# Antibody swaps against a MarR family regulator

The target is a MarR family transcriptional regulator from Chloroflexota.

Target sequence: MARPDFFDVRQCVCAALRHADRAITQTYDEILAPSGLHITQFTLLAGLAQAAPISINRLAELMGMDRTTLTRNLGPLRQQGWVRVEEGEDHRVRVVTLTEEGKQVLAQAMPFWQQAQKQMIQQLGLEHVEALLAELSTAVESRH

Starting antibody Fv, with heavy (HC) and light (LC) chains each numbered sequentially: VH: QVQLQESGPGLVAPSQSLSITCTVSGFPLSKYEVNWVRQPPGKGLEWLGMINRRGIAGYNSALKSRLSISKDNSKSQVFLKMNSLHTDDTARYYCARDVLGSAYYWGQGTTLTVSS VL: DIVLTQSPASLSASVGETVTITCRASGNVLAGLAWYQQKQGKSPQLLVYYVTNLIDGVPSRFSGSGSGTQYSLKINSLQPDDFGSYYCQHSSISSATFGGGTKLEIK

Predicted structure:
Amino acid sequence: MARPDFFDVRQCVCAALRHADRAITQTYDEILAPSGLHITQFTLLAGLAQAAPISINRLAELMGMDRTTLTRNLGPLRQQGWVRVEEGEDHRVRVVTLTEEGKQVLAQAMPFWQQAQKQMIQQLGLEHVEALLAELSTAVESRH
Amino acid sequence: QVQLQESGPGLVAPSQSLSITCTVSGFPLSKYEVNWVRQPPGKGLEWLGMINRRGIAGYNSALKSRLSISKDNSKSQVFLKMNSLHTDDTARYYCARDVLGSAYYWGQGTTLTVSS
Amino acid sequence: DIVLTQSPASLSASVGETVTITCRASGNVLAGLAWYQQKQGKSPQLLVYYVTNLIDGVPSRFSGSGSGTQYSLKINSLQPDDFGSYYCQHSSISSATFGGGTKLEIK
């Protein structure tokens, strides 16, 4: 009985994306370390700077996170005084706002994020980074 | 190779409408966004608007009531329409494609003169 | 809407000099600031994006800096090829605006 043909696991799109996510996250976290932020905290604060005040449900949708993961990630930011989570006009709605301290820490972290972006662009090339982002957006949009 | 080329009527009378076409090559419009920018003679650059990869447009708020941007992905064309032209709309009109949020690839531009 | 105020509007300088062009924003631009060069009769060319990042091929004597509402483009050791007009630009998700421009002329 002949064995079935082997597939190459390195050709699995999902596995490749998960591996790249872990590696790139580690690189960004290392570069951001002097700011006191991890990359996920940076992107949350940056998203809030653009969209707050915003409900938790809307923020989760905007950030591409499930609500449980978002709530867990907001905890340390609340503890630091960088964000507030309060009831909105409708008591069933939780609203997130960015504090002045949160704006300050985001501003201080921005040069490190710019350095991380620059390093990625130097490694991959400007056109390849843009093409990668375009294909990732296509993959997200193709759901449905 | 990425290229953008603008084409338009050249000369138009006041109160009429402008239609300019940006024909692109070397990239699919379905994946990238395109900006429109104009420059009156001897003056600075003015952003007019953009159309994103999904066909949703954003506009300069001062001109929004007179502008319409649309595209046809299959023809690799982006369209700028402007109504109620004034002599102040005389300018060179550019289309440009962004790279990481900044306009990196530019067309040569096409001159529009609005004159009675 | 963010308004960008560029200064000076014009500047005369000699080859070999160092010049600085400034761009003041009416609000915080959060790294969404770029610099363009435009030579007479040509399309604009992107020099700097994300405040400080030089496009490949732009000489290292160009540098961008700034934060908050204050931004600068510095050109060390001016060369003949550097004369022309310079524009700052802020961009966000669905909008953009240019500064009024700075014309850099040979003295």
């Amino acid at each position: 009985m002949a064995r079935p043909d082997f597939f190459d696991v390195r050709q699995c799109v999902c596995a490749a994306l998960r591996h790249a996510d872990r590696a790139i996250t580690q690189t960004y976290d290392e570069i951001l370390a002097p700011s006191g932020l991890h990359i996920t905290q940076f992107t949350l604060l940056a998203g809030l700077a653009q969209a707050a005040p915003i409900s938790i449900n809307r923020l989760a949708e905007l950030m591409g996170m499930d609500r449980t993961t978002l709530t867990r990630n907001l905890g340390p930011l609340r503890q630091q005084g960088w964000v507030r989570v309060e009831e909105g006009e409708d008591h069933r709605v939780r609203v997130v706002t960015l504090t002045e301290e949160g704006k300050q820490v985001l501003a201080q972290a921005m040069p490190f994020w710019q350095q991380a972006q620059k390093q990625m662009i130097q490694q991959l090339g400007l056109e390849h980074v843009e093409a990668l982002l375009a294909e990732l957006s296509t993959a997200v949009e193709s759901r449905h | 190779q990425v290229q953008l080329q603008e084409s338009g009527p050249g000369l138009v009378a006041p109160s009429q409408s402008l239609s300019i076409t940006c024909t692109v090559s070397g990239f699919p419009l379905s994946k990238y966004e395109v900006n429109w920018v104009r420059q009156p003679p001897g003056k600075g650059l003015e952003w007019l608007g953009m159309i994103n990869r999904r066909g949703i447009a954003g506009y300069n708020s001062a001109l929004k009531s007179r502008l319409s941007i649309s595209k046809d992905n299959s023809k690799s064309q982006v369209f700028l329409k402007m109504n109620s032209l004034h002599t102040d709309d005389t300018a060179r009109y550019y289309c440009a494609r962004d790279v990481l949020g900044s306009a990196y690839y530019w067309g040569q531009g096409t001159t529009l003169t609005v004159s009675s | 809407d963010i308004v960008l105020t560029q200064s000076p509007a014009s500047l005369s300088a000699s080859v070999g000099e160092t010049v600085t062009i400034t761009c003041r924003a009416s609000g915080n631009v959060l790294a969404g600031l770029a610099w363009y060069q435009q030579k007479q009769g040509k399309s604009p060319q992107l020099l700097v994006y994300y405040v400080t990042n030089l496009i490949d091929g732009v000489p290292s004597r160009f540098s961008g800096s700034g934060s908050g509402t204050q931004y600068s483009l510095k050109i060390n050791s001016l060369q003949p090829d550097d004369f022309g007009s310079y524009y700052c630009q802020h961009s966000s998700i669905s909008s953009a605006t240019f500064g009024g421009g700075t014309k850099l002329e040979i003295k």

Every structure and binding effect here is computed, and none is measured.

## Step 1: LC p.Asn53Phe

Q: Would LC p.Asn53Phe tighten or loosen the grip on the target?

A: Tighten it, the prediction says. In CDR-L2, Asn53 rests against target Lys118 alone, while Phe also reaches Gln114, Gln117 and Ile121. A nonpolar side chain probably suits Ile121 and the carbon stems of its helical neighbours. Although HC Arg53 loses a hydrogen bond to the backbone of target Ala134, this becomes the working design.

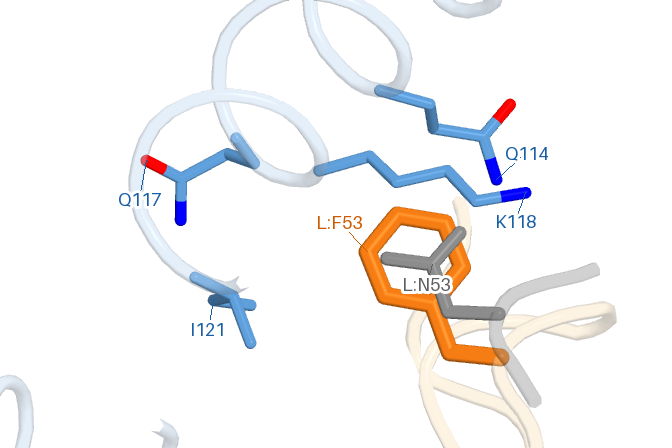
LC p.Asn53Phe beside target Gln114, Gln117, Lys118 and Ile121, with the old side chain gray, the new one orange and target residues blue. Dashes in these pictures mark polar contacts in a single prediction; some don't hold up in repeat predictions, and the text doesn't count them.

## Step 2: LC p.Ser91Gly

Q: If the working design acquires LC p.Ser91Gly, which way does predicted binding move?

A: Probably nowhere. Neither residue makes steady target contact from this CDR-L3 position. HC Arg53 regains its bond to target Ala134 without evident benefit, and Ser stays.

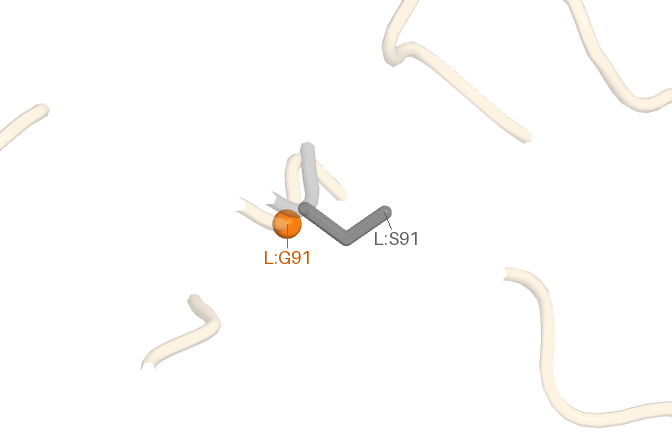
LC p.Ser91Gly, with no target residue near enough to draw.

## Step 3: LC p.Phe53Leu

Q: Should LC p.Phe53Leu be avoided?

A: Not necessarily; it is predicted to be neutral. Leu keeps only target Lys118 of Phe's partners, so nonpolar character may matter more here than the ring's reach. Phe is retained.

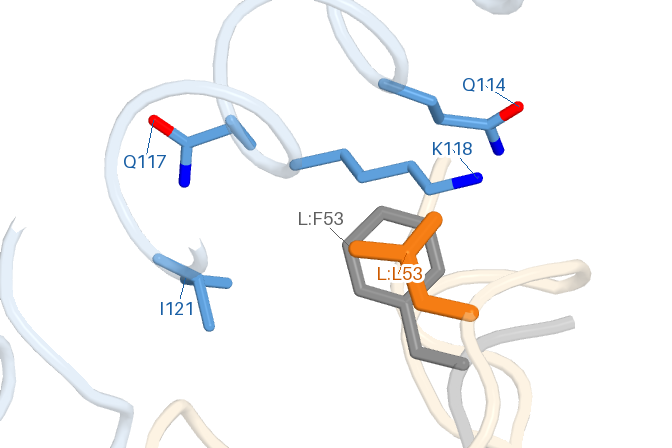
LC p.Phe53Leu beside target Gln114, Gln117, Lys118 and Ile121.

## Step 4: LC p.Ile93Pro

Q: What's the binding verdict on LC p.Ile93Pro?

A: Indifferent: no real change is predicted. In CDR-L3, Ile93 lies against target Leu62, whereas Pro only grazes target Gln50. The Leu62 contact seems dispensable, but the swap is not kept.

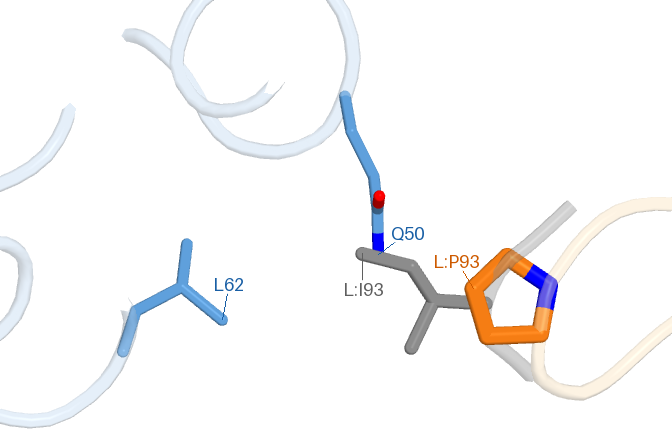
LC p.Ile93Pro with target Gln50 and Leu62.

## Step 5: LC p.Leu30Met

Q: How would you characterise the effect of LC p.Leu30Met on binding?

A: Neutral: modelled binding is essentially unaltered. From CDR-L1, both side chains meet target Leu106 and Met110. This greasy patch apparently accepts branched and unbranched hydrophobic partners alike. Leu remains.

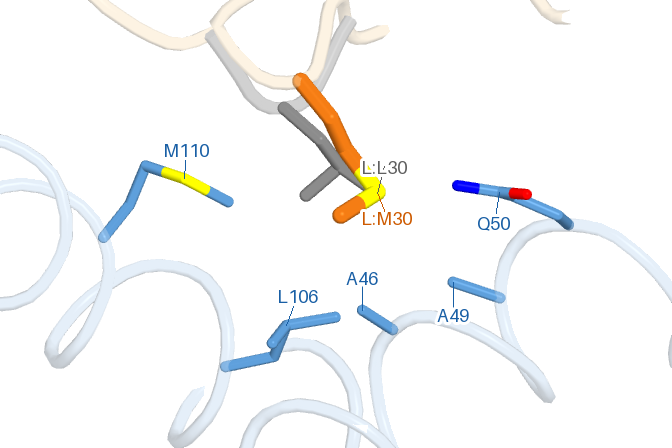
LC p.Leu30Met among target Ala46, Ala49, Gln50, Leu106 and Met110.

## Step 6: HC p.Leu100Asn

Q: Does the HC p.Leu100Asn variant bind more tightly than the working design?

A: No; predicted binding is far weaker. Leu100 in CDR-H3 nestles against target Ile121, Leu126 and Val129, with a backbone hydrogen bond to Glu130. With Asn, no reliable binding arrangement emerges. A polar amide would shed water there without finding side-chain hydrogen-bond partners, which may explain the loss. Leu stays.

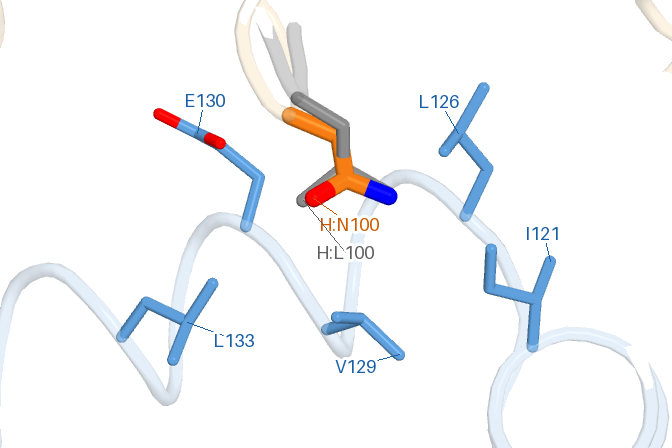
HC p.Leu100Asn with target Ile121, Leu126, Val129, Glu130 and Leu133.

## Step 7: LC p.Ala31Val

Q: Would LC p.Ala31Val tighten or loosen the grip?

A: Tighten it, by prediction. Ala31 in CDR-L1 just brushes target Met110, Trp113 and Gln114, while Val sits firmly against them. Its extra methyl groups plausibly fill a gap along this largely nonpolar helix face. HC Arg53 also recovers its bond to the target Ala134 backbone. Val joins the working design.

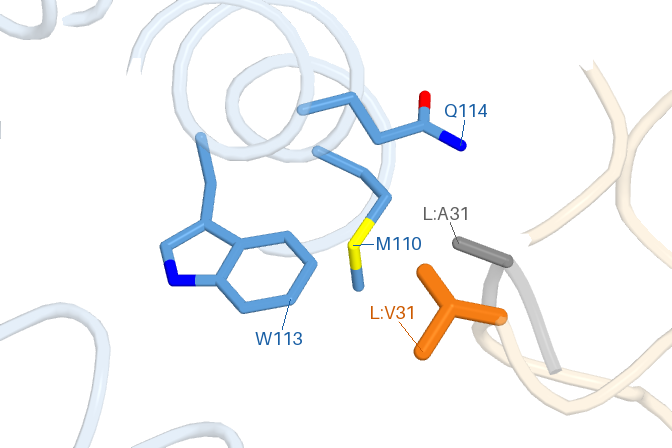
LC p.Ala31Val beside target Met110, Trp113 and Gln114.

## Step 8: HC p.Ile56Ser

Q: Suppose the working design takes on HC p.Ile56Ser: where does predicted binding go?

A: It most likely stays flat. Neither residue engages the target steadily from this CDR-H2 site, so shrinking the side chain costs no contact. Ile is kept.

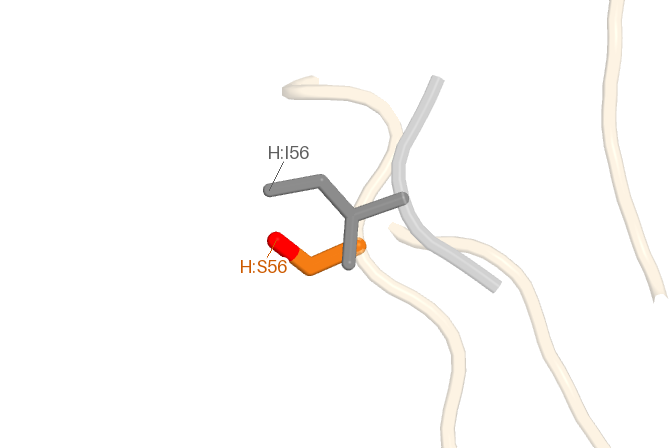
HC p.Ile56Ser, with no target residue in drawing range.

## Step 9: HC p.Glu33Asp

Q: Should HC p.Glu33Asp be avoided?

A: Not necessarily; the computed effect is neutral. Neither acid holds the target from CDR-H1, but nearby contacts shift. HC Arg53 and Arg54 gain salt bridges to target Glu130 and Glu141, respectively. Meanwhile HC Tyr32 leaves target Ala134, and HC Arg53 leaves target Ala134 and Ser137. Gains and losses may cancel, and Glu remains.

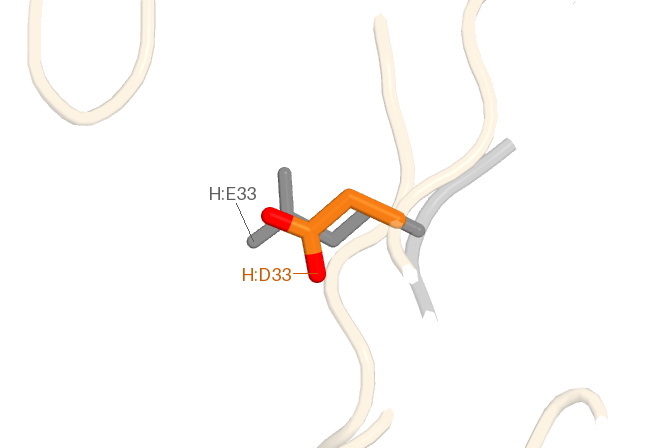
HC p.Glu33Asp, with no target residue close enough to show.

## Step 10: HC p.Ser102Thr

Q: What's the binding verdict on HC p.Ser102Thr?

A: Unfavourable: weaker binding is predicted. Neither residue makes steady target contact, yet HC Leu100 comes off target Ile121 and Val129, and HC Arg53 loses its bond to target Ala134. HC Tyr105 gains contact with target Glu127. The branched Thr may reshape CDR-H3 and unseat Leu100. Ser stays.

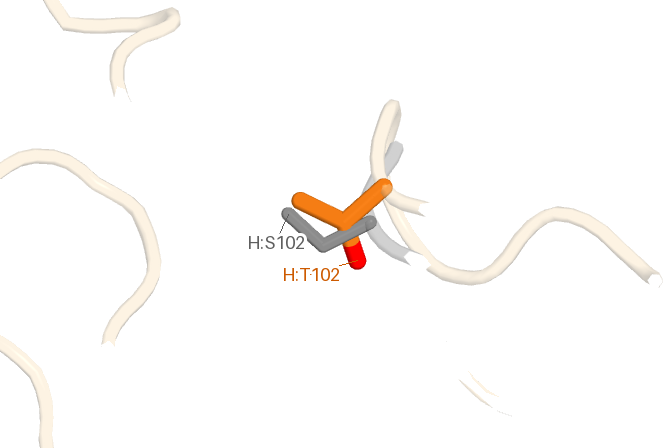
HC p.Ser102Thr, with no target residue near enough to draw.

## Step 11: HC p.Gly58Ser

Q: What effect does HC p.Gly58Ser have on binding?

A: A neutral one: predicted binding hardly changes. This CDR-H2 position has no lasting target contact before or after, so the added hydroxyl apparently contributes little. Gly is retained.

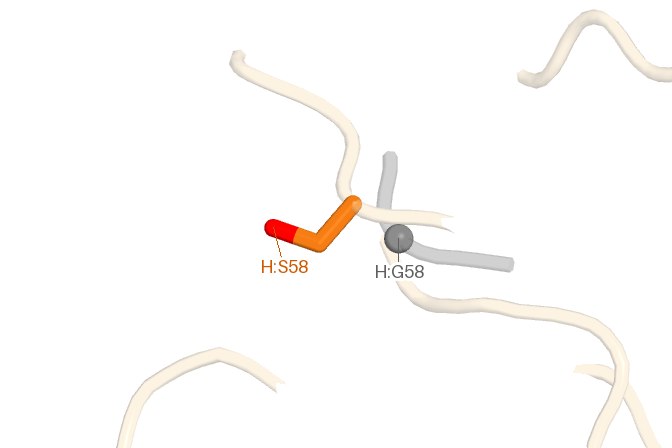
HC p.Gly58Ser, with no target residue in drawing range.

## Step 12: HC p.Tyr104Phe

Q: Does the HC p.Tyr104Phe variant bind more tightly than the working design?

A: Yes, it is predicted to bind more tightly. Neither ring contacts the target steadily, so losing this CDR-H3 hydroxyl presumably acts indirectly. HC Arg97 moves its salt bridge from target Glu127 to Glu130, which HC Leu100 now also leans on. HC Tyr32 loses target Glu130, and HC Val99 loses target Leu126. These exchanges do not clearly explain the gain. Phe enters the working design.

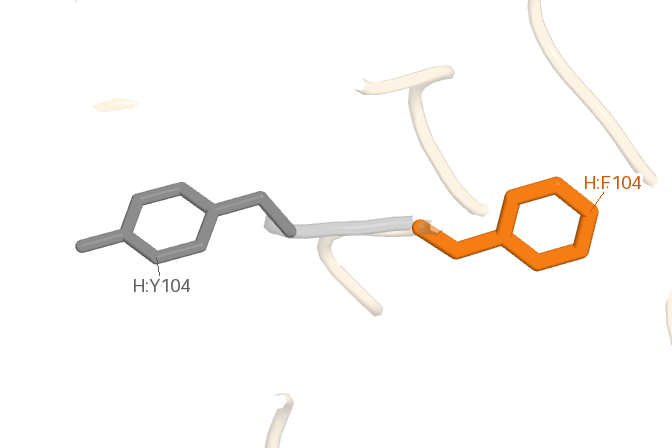
HC p.Tyr104Phe, with the old binder laid onto the new pose and no target residue close enough to show.

## Step 13: LC p.Ile93Leu

Q: Would LC p.Ile93Leu tighten or loosen the grip?

A: Neither, the model suggests. Ile93 now only skims target Gln50, and Leu does the same. As with Pro, the position looks peripheral. Ile stays.

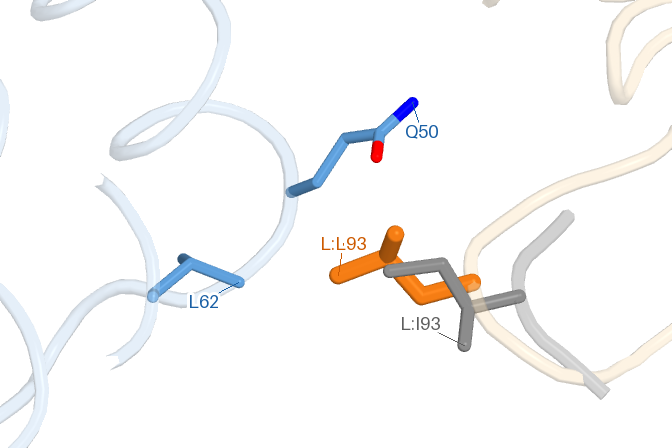
LC p.Ile93Leu with target Gln50 and Leu62.

## Step 14: HC p.Tyr105Pro

Q: If the working design acquires HC p.Tyr105Pro, which way does predicted binding move?

A: Sharply downward. Tyr105, at the end of CDR-H3, lightly touches target Leu126 and Glu130, and Pro has no steady contact. HC Arg97 returns from target Glu130 to Glu127. HC Tyr32 and Arg53 release target Ala134, while HC Tyr32 and Val99 regain target Glu130 and Leu126, respectively. Tyr's faint contacts hardly account for such a drop; proline's constrained backbone may distort the loop. Tyr is kept.

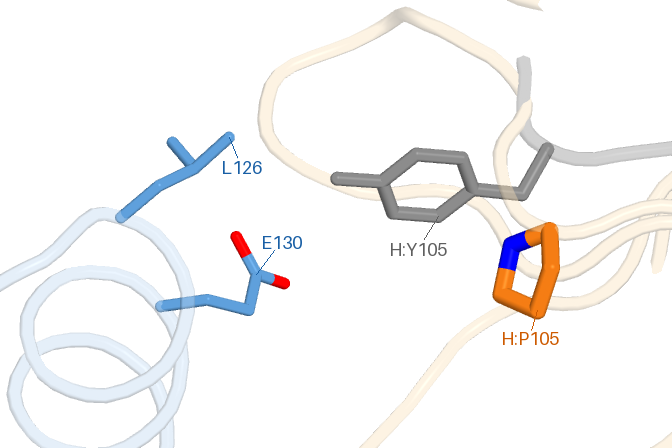
HC p.Tyr105Pro with target Leu126 and Glu130.

## Step 15: LC p.Phe53Asp

Q: Should LC p.Phe53Asp be avoided?

A: Yes, predicted binding drops steeply. Asp loses target Gln114, Gln117 and Ile121, touching only Lys118, with no salt bridge. Leu has the same lone partner and fares as well as Phe, so the likelier problem is a charge on a surface that prefers nonpolar cover. Phe remains.

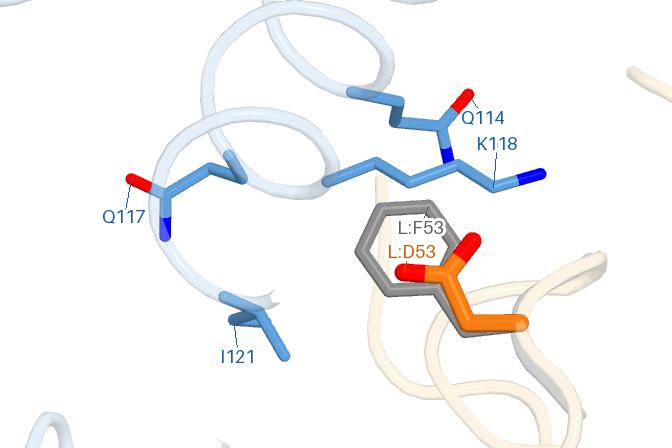
LC p.Phe53Asp beside target Gln114, Gln117, Lys118 and Ile121.

## Step 16: LC p.Tyr50Asn

Q: What's the binding verdict on LC p.Tyr50Asn?

A: Unfavourable: modelled binding weakens. Both residues keep a backbone hydrogen bond from CDR-L2 to target Gln114, but only Tyr lies against target Trp113. HC Tyr32 also loses target Ala134. A small amide probably cannot replace ring-to-ring contact, and Tyr stays.

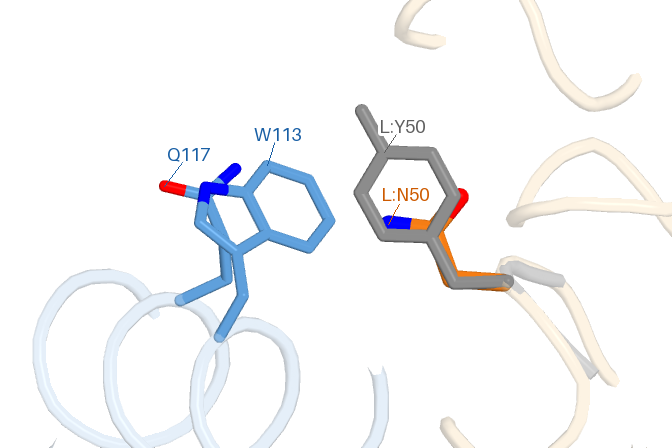
LC p.Tyr50Asn with target Trp113 and Gln117.

## The resulting design

The best design carries LC p.Ala31Val/p.Asn53Phe and HC p.Tyr104Phe. It is predicted to bind far better than the start, through a confidently modelled interface.

Final sequence: VH: QVQLQESGPGLVAPSQSLSITCTVSGFPLSKYEVNWVRQPPGKGLEWLGMINRRGIAGYNSALKSRLSISKDNSKSQVFLKMNSLHTDDTARYYCARDVLGSAFYWGQGTTLTVSS VL: DIVLTQSPASLSASVGETVTITCRASGNVLVGLAWYQQKQGKSPQLLVYYVTFLIDGVPSRFSGSGSGTQYSLKINSLQPDDFGSYYCQHSSISSATFGGGTKLEIK

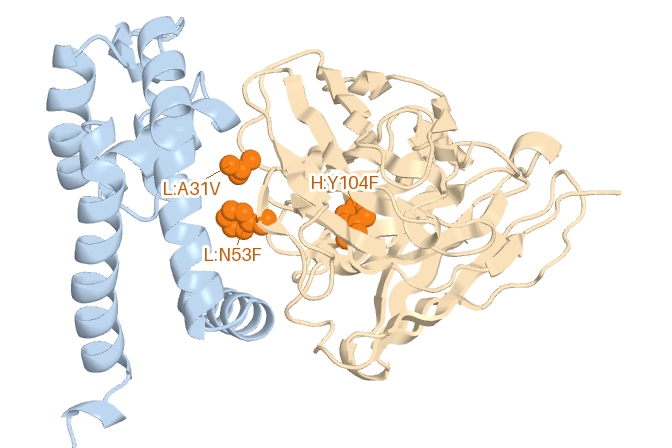
The whole final complex, target pale blue and binder pale orange, with side chains that differ from the start as orange spheres.

## What this target wants

The predictions favour nonpolar cover along the target helix from Met110 to Ile121: Leu or Met at LC 30, Val over Ala at LC 31, the Tyr ring at LC 50, and Phe or Leu at LC 53. Next door, they favour hydrophobic HC Leu100 against target Leu126 and Glu130. Phe is preferred to Tyr at HC 104, apparently for indirect reasons.

Other modelled contacts are never tested by a swap. Framework LC Tyr49 covers target Ile121 and Leu126, while HC Lys31, Arg53 and Arg97 form salt bridges with target Glu135, Glu141 and Glu130, respectively.

The predictions argue against Asn at HC 100, LC 50 or LC 53, and against Asp at LC 53. They also disfavour Thr at HC 102 and Pro at HC 105, which may disturb CDR-H3. The swaps tried at LC 91 and 93 and at HC 33, 56 and 58 make little predicted difference.